A histidine on a β-strand, able both to pack and to form hydrogen bonds, sat among the largely hydrophobic side chains of the site on HypC, a hydrogenase assembly protein from Actinomycetes. The binder was a helical miniprotein of 87 residues. All structures and effects described here came from computation, not experiment.

Target sequence: MCLAIPGRITDRWVEPDGAIVAEIDFAGESRTAKLNFLPDLQVGDYVIVHAGFALTRVPADQVTQVMSAMQDAGVVDADGAIAHDARIGL

Starting binder: DSSGEVISKKDLNKFLRTVRRFHEILAKAEYSKNDYYEAKRMLREMEKLYEKYKNIKDPAYSKYLEDFLEALPHIIMELKIFIKMLQ

Modelled complex:
Amino acid sequence: MCLAIPGRITDRWVEPDGAIVAEIDFAGESRTAKLNFLPDLQVGDYVIVHAGFALTRVPADQVTQVMSAMQDAGVVDADGAIAHDARIGL
Amino acid sequence: DSSGEVISKKDLNKFLRTVRRFHEILAKAEYSKNDYYEAKRMLREMEKLYEKYKNIKDPAYSKYLEDFLEALPHIIMELKIFIKMLQ
């Protein structure tokens, strides 16, 4: 089980089959995700990614609040990783 | 001109609005009893959506269906975990 942390879109392209793909920076780690559900996302936007899809736009001024709330709930630890004992045992 | 949405627009919008609302709840500084019950309602709605579409086997149809069926179980799992954390 994984909760996605907010990431910032650093690159965006459209593949021949119509898929919209983005390179996304998660606190220094880069990953790709599809933007097909939110195709108006642009480079610089912050998103929450689940299962390789950007599903939620996060206003840039709310990024710290989102991370802090996840950490306070024990869902995400200080490193942005999912808190192991809070998820698996429940 | 193409007509054949495998996923109804209503169901797709419900999924996306639910994910957005769930993340809004997650971003709160503290959680209320209403947040717990709202998450339980969202879980039931997402489980119903998954059951509705999980057996549709027309892979020539829509990329949205494949993407939807891949993403939805993760949202369901995250809702279950959040609910358990608040109990």

That histidine, His50, shared the target's strands with Lys34, Ile48, Phe53, Leu55 and Thr56, while its loops supplied Met1, Asn36, Phe37 and Ala51. The binder laid helices 1 and 3 against this surface. Each design was made from, and compared with, the best so far, which I call the reference.

When introduced into this binder, L16T was predicted to impair binding. Leu16, on helix 1, had rested against the target's Phe37, and with threonine the complex could not be modelled reliably. A shorter, more polar side chain was probably a poor partner for that ring, and leucine stayed.

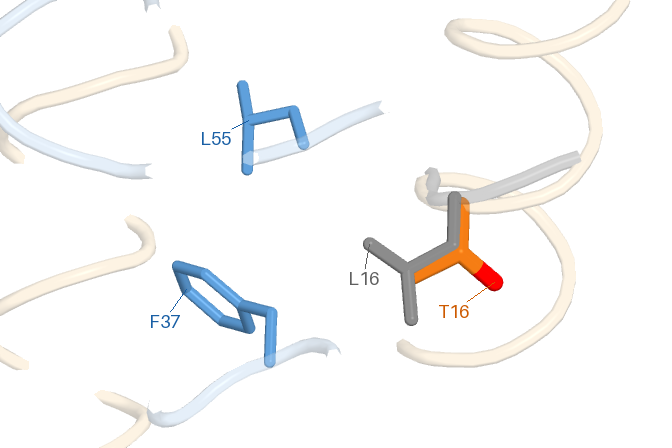
L16T laid onto the earlier pose near target Phe37 and Leu55, with the old side chain gray, the new one orange and target residues blue. Each close-up shows one of several predicted models, with close polar atoms joined by dashes; the text follows the consensus of the predictions, so the two can differ.

In mutant M85F, predicted binding was preserved. Near the end of helix 3, Met85 had touched the target's Val75, whereas phenylalanine met its Met1. The binder's Ala71 also picked up target Phe53. One hydrophobic contact had apparently replaced another, and the reference stood.

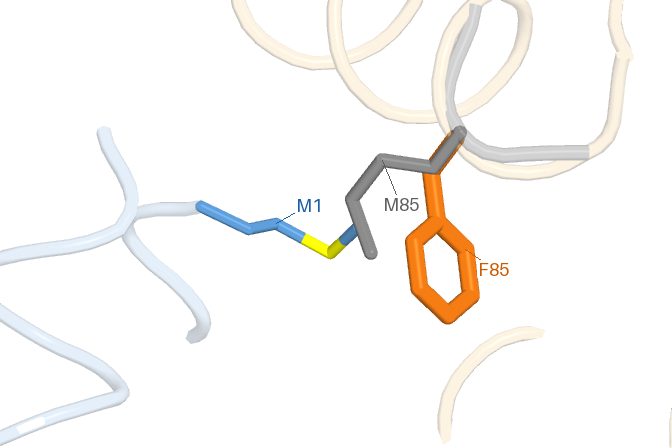
M85F beside target Met1, with the old binder laid onto the new pose.

If the binder took on Y31V and A71G, its engagement was expected to suffer. The loop residue Tyr31 had lain against target Ala73, while Ala71 on helix 3 had only grazed the target's Ala51, Phe53 and Leu55. No dependable pose emerged, and the pair was dropped. Either losing the ring or loosening the helix with glycine could have been responsible.

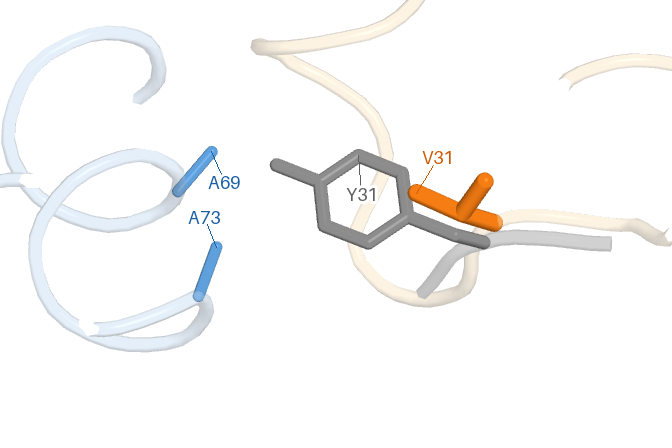
Y31V laid onto the earlier pose near target Ala69 and Ala73.

Introducing S8P improved predicted binding. Neither serine nor proline at this loop position kept contact with the target. Elsewhere, the binder's Phe68 and Ala71 gained packing against target Phe37 and Phe53, respectively, while its His23 stopped packing against target Thr56 and its Tyr64 left Phe37. Proline may have stiffened the approach to helix 1, although the contacts gave no direct explanation. This design became the reference.

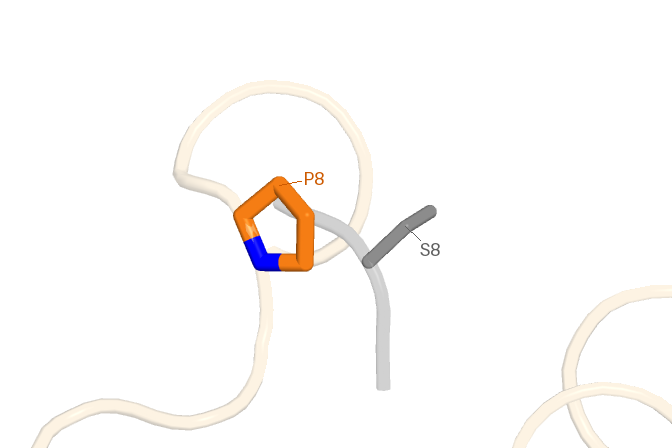
S8P, with no target residue close enough to draw.

In the double mutant K63G and E70D, predicted binding was greatly diminished. On helix 3, Lys63 had brushed the target's Asp17 and Gly18, and Glu70 had leaned on its Phe53. The variant could not be placed with confidence and was discarded. Both new residues favor helices less, and aspartate has less reach, so either substitution might have done the harm.

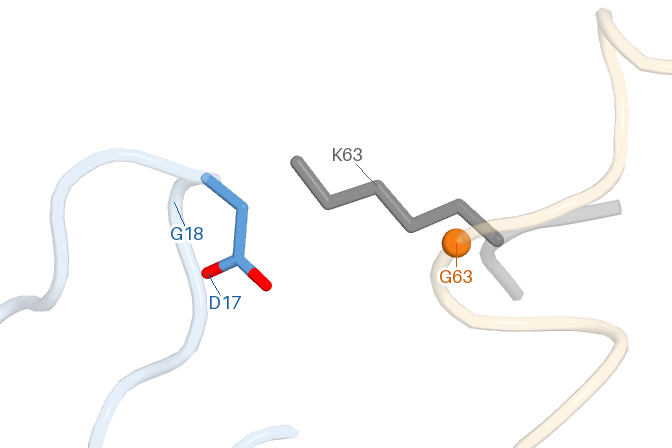
K63G near target Asp17 and Gly18.

With A71I, the binder was expected to engage the target about as well as before. Alanine had touched target Phe53, and isoleucine also reached Phe37, His50 and Leu55. There seemed to be room for a branched hydrophobic side chain, but the extra packing brought no clear benefit, so alanine stayed.

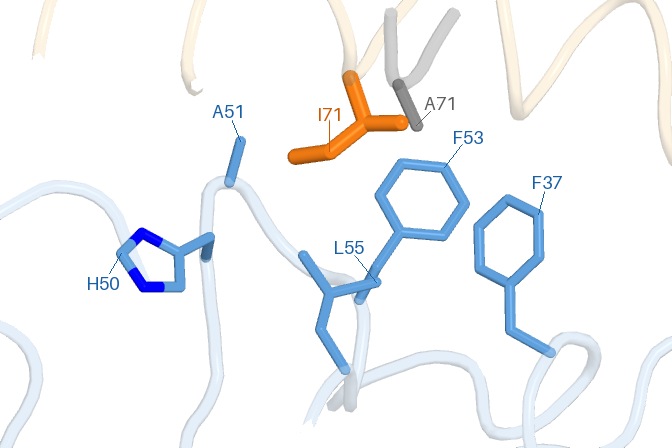
A71I among target Phe37, His50, Ala51, Phe53 and Leu55.

When H23D was introduced, predicted binding improved greatly. His23, on helix 1, had hydrogen-bonded to the target's His50 and Thr56 in the starting model, but in the reference it only packed against the target's Ala4 and Ile48. Aspartate nestled against Ile48, His50 and Thr56 and made both hydrogen bonds. A compact carboxylate was plausibly a better acceptor for the imidazole and hydroxyl donors there. The new reference carried S8P and H23D.

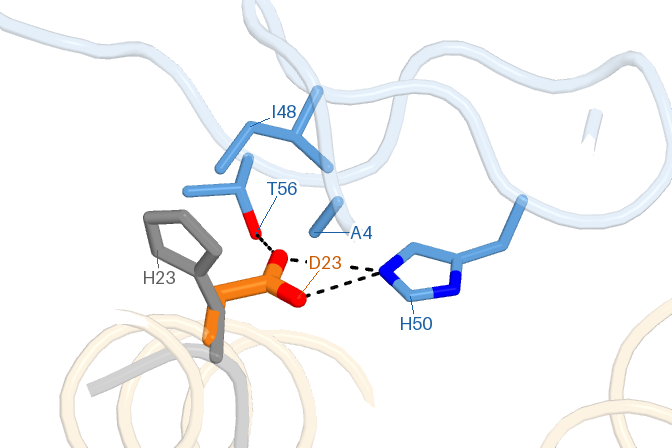
H23D with target Ala4, Ile48, His50 and Thr56.

The mutant carrying D67S and F68Y showed sharply diminished binding in the prediction. At position 67 on helix 3, serine kept the hydrogen bond to target Asn36 and the packing against Phe37 and Phe53, but lost aspartate's salt bridge to target Lys34. The binder's Tyr68 met Phe37 as phenylalanine had. I suspected the missing charge, though the added tyrosine hydroxyl could also have been costly. Neither substitution was kept.

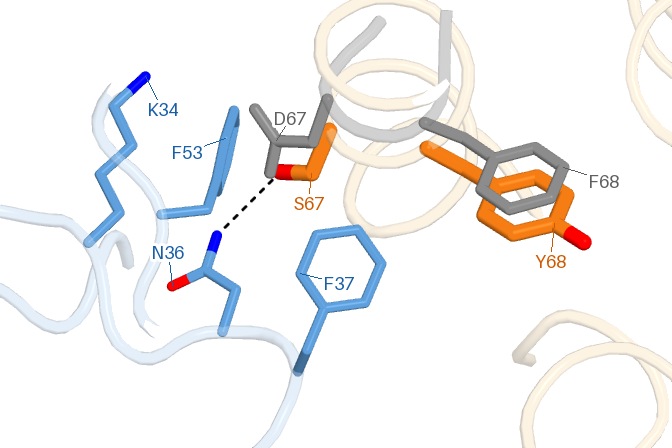
D67S and F68Y with target Lys34, Asn36, Phe37 and Phe53.

If the binder took on A71W, its engagement was expected to be severely impaired. Ala71 had been tucked against the target's Phe37 and Phe53, and tryptophan left no convincing arrangement of the two proteins. A space that accepted isoleucine was presumably too small for an indole, and alanine remained.

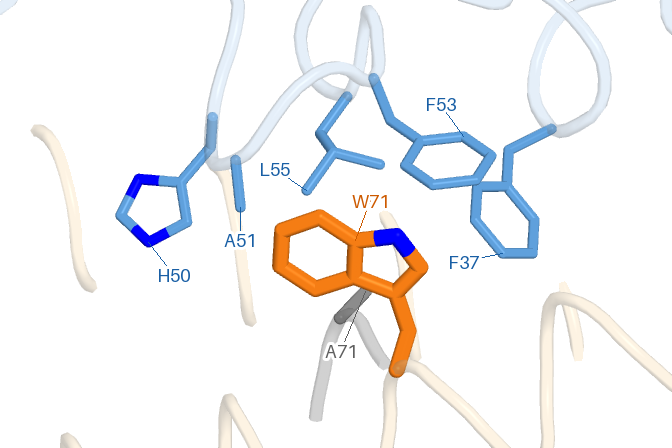
A71W among target Phe37, His50, Ala51, Phe53 and Leu55.

Introduced alone, F68A weakened predicted binding. Alanine still touched target Phe37, but the binder's Asp67 lost its salt bridge to target Lys34, and its Ala71 lost Phe37. The phenyl ring may have helped seat this stretch of helix 3, and it was retained.

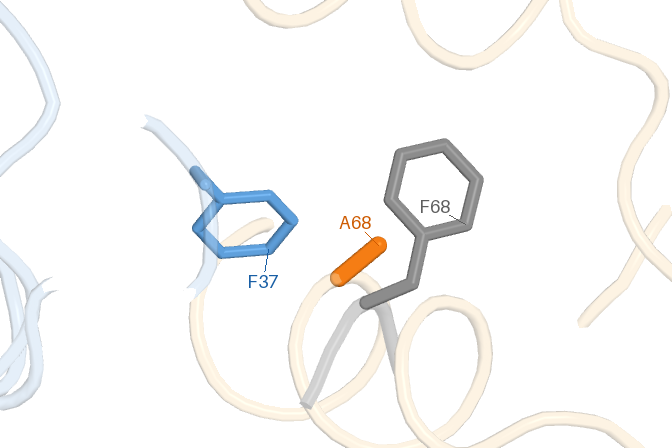
F68A beside target Phe37.

In the mutant with R20Q and P73A, predicted binding was enhanced. Gln20 on helix 1 lay against target Thr56, as arginine had, and position 73 had no lasting target contact in either form. Among other shifts, the binder's Leu16 gained target Leu55, its Asp67 lost the hydrogen bond to target Asn36, and its Lys63 came near the like charge of target Lys34. Removing a proline from within helix 3 could have steadied it, but neither substitution was tested alone. Both entered the reference.

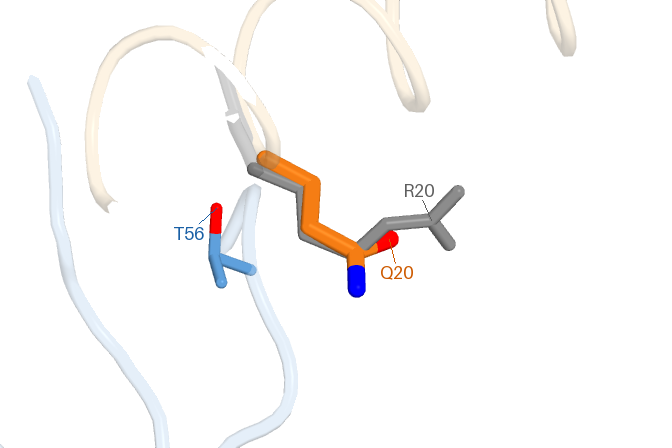
R20Q beside target Thr56.

With Y64I and D67E, the binder's engagement was expected to weaken. Tyr64 had covered the target's Asn36 and Phe37, whereas isoleucine held no steady contact. Glutamate kept the salt bridge to target Lys34, still touched Phe53 and hydrogen-bonded to Asn36, but it too gave up Phe37. Poorer coverage of that target loop was a plausible cause, and the pair was set aside.

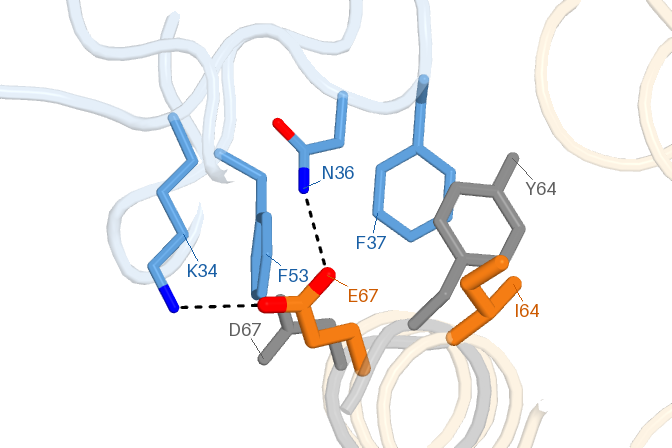
D67E and Y64I with target Lys34, Asn36, Phe37 and Phe53.

When introduced together, A60K and K84R had little effect on predicted binding. Neither position, one in a loop and the other in helix 3, consistently touched the target before or after. The reference was unchanged.

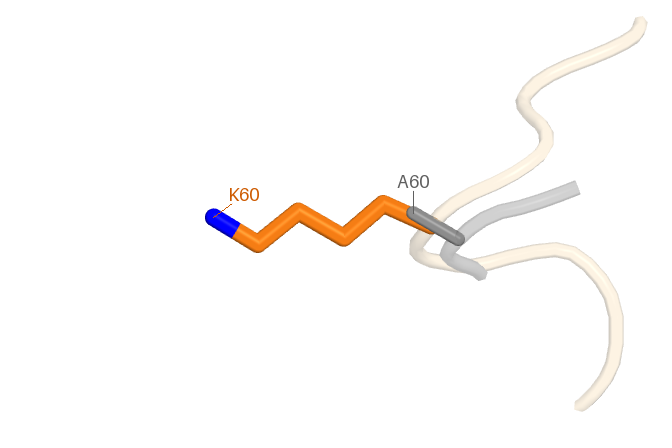
A60K, with no target residue near enough to show.

Mutant A39G preserved modelled binding. This helix 2 position made no steady target contact with either residue, and any flexibility from glycine seemed tolerated. It was not adopted.

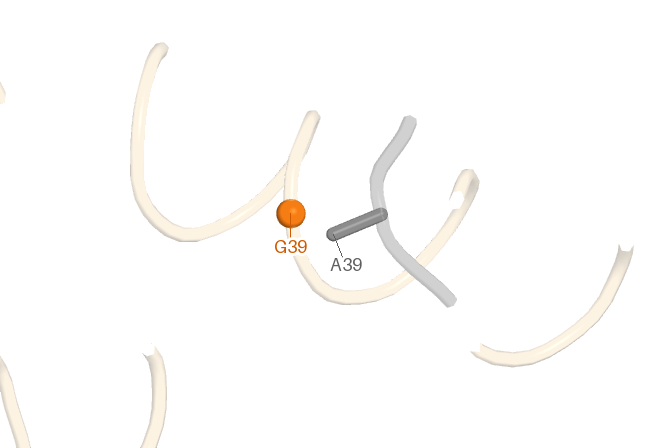
A39G, with no target residue within drawing distance.

If the binder took on G4S, its engagement was expected to hold. Neither glycine nor serine in this N-terminal loop settled against the target, and glycine stayed.

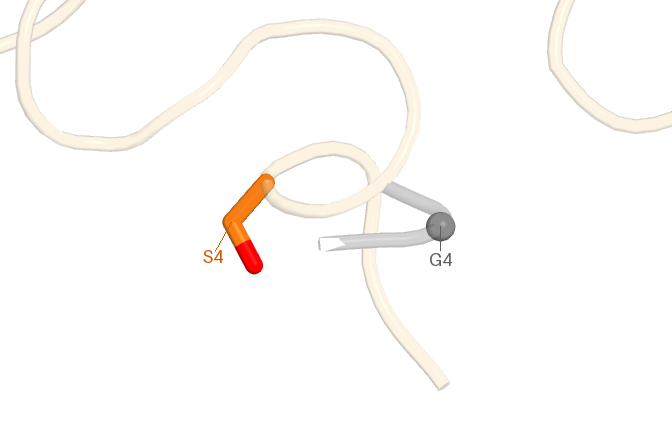
G4S, with the old binder laid onto the new pose and no target residue close enough to draw.

Introducing K33Q left predicted binding about the same. It removed a charge from helix 2, where neither side chain had a regular partner on the target, and it was not carried forward.

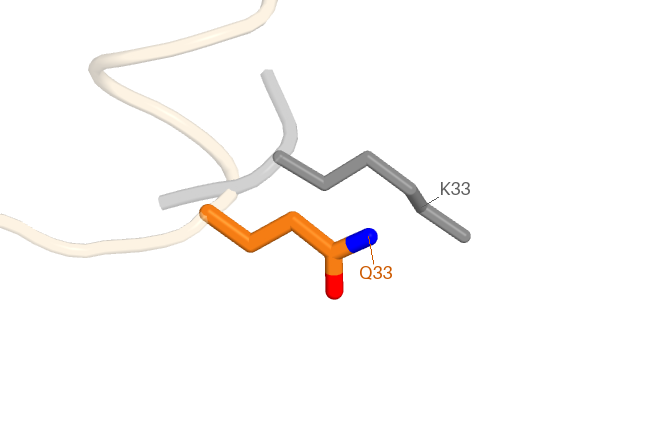
K33Q, with no target residue near enough to show.

In mutant F15V, predicted binding was diminished. Phe15 had reached from helix 1 to the target's Leu55, and valine was apparently too short to do so. A new contact between the binder's Val19 and target His50 did not compensate, so phenylalanine stayed.

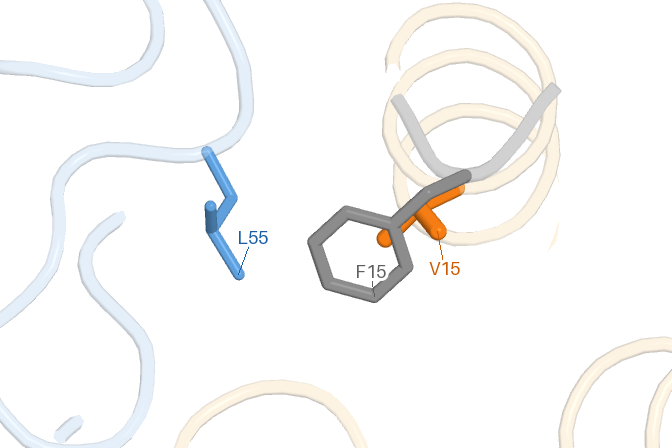
F15V beside target Leu55.

With D67Q and H74M, engagement was expected to fall steeply. Glutamine hydrogen-bonded to target Asn36 and kept Phe53, but lost both the Lys34 salt bridge and the Phe37 packing. Further along helix 3, His74 had touched the target's His50 and Ala51, and methionine retained only Ala51. The lost charge was again a suspect, though the two effects could not be separated. Neither substitution was kept.

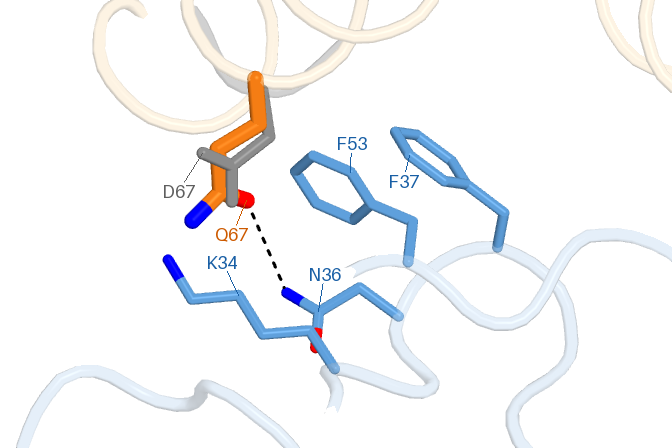
D67Q with target Lys34, Asn36, Phe37 and Phe53.

The best design overall carried S8P, R20Q, H23D and P73A. It had a confidently modelled interface and was predicted to bind far better than the starting binder.

Final binder: DSSGEVIPKKDLNKFLRTVQRFDEILAKAEYSKNDYYEAKRMLREMEKLYEKYKNIKDPAYSKYLEDFLEALAHIIMELKIFIKMLQ

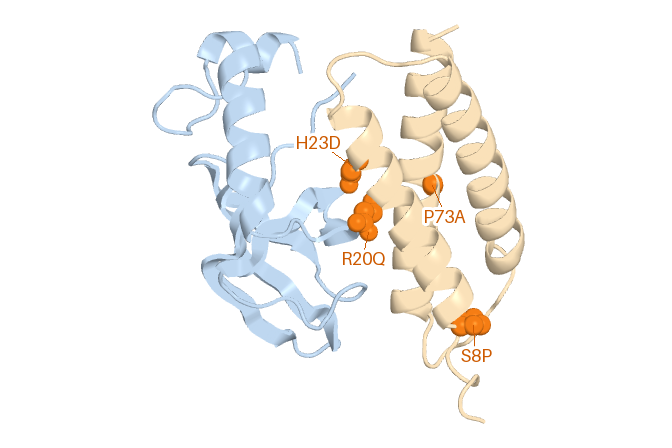
The whole final complex, with the target pale blue, the binder pale orange and the side chains that differ from the start as orange spheres.

The predictions favored a hydrophobic binder face with two acidic anchors. Asp23, bonded to the target's His50 and Thr56, gave the largest gain. Asp67 paired with target Lys34, and designs that removed its charge fared very badly, although each carried a second substitution. On helix 1, the predictions favored leucine at 16 and a large hydrophobic side chain at 15, which joined Val19 over target Leu55. On helix 3, they favored aromatic rings against target Phe37, with firmer evidence for Phe68 than for Tyr64, and alanine or isoleucine at 71 facing target Phe53. The binder's Glu70, His74 and Ile75 extended that face.

Away from the interface, the predictions favored proline in the loop at 8, and possibly its removal from helix 3. They argued against trimming the side chains that covered the target's Phe37 and Leu55, against tryptophan at 71 and, less certainly, against a neutral residue at 67 or glycine along the binding face of helix 3.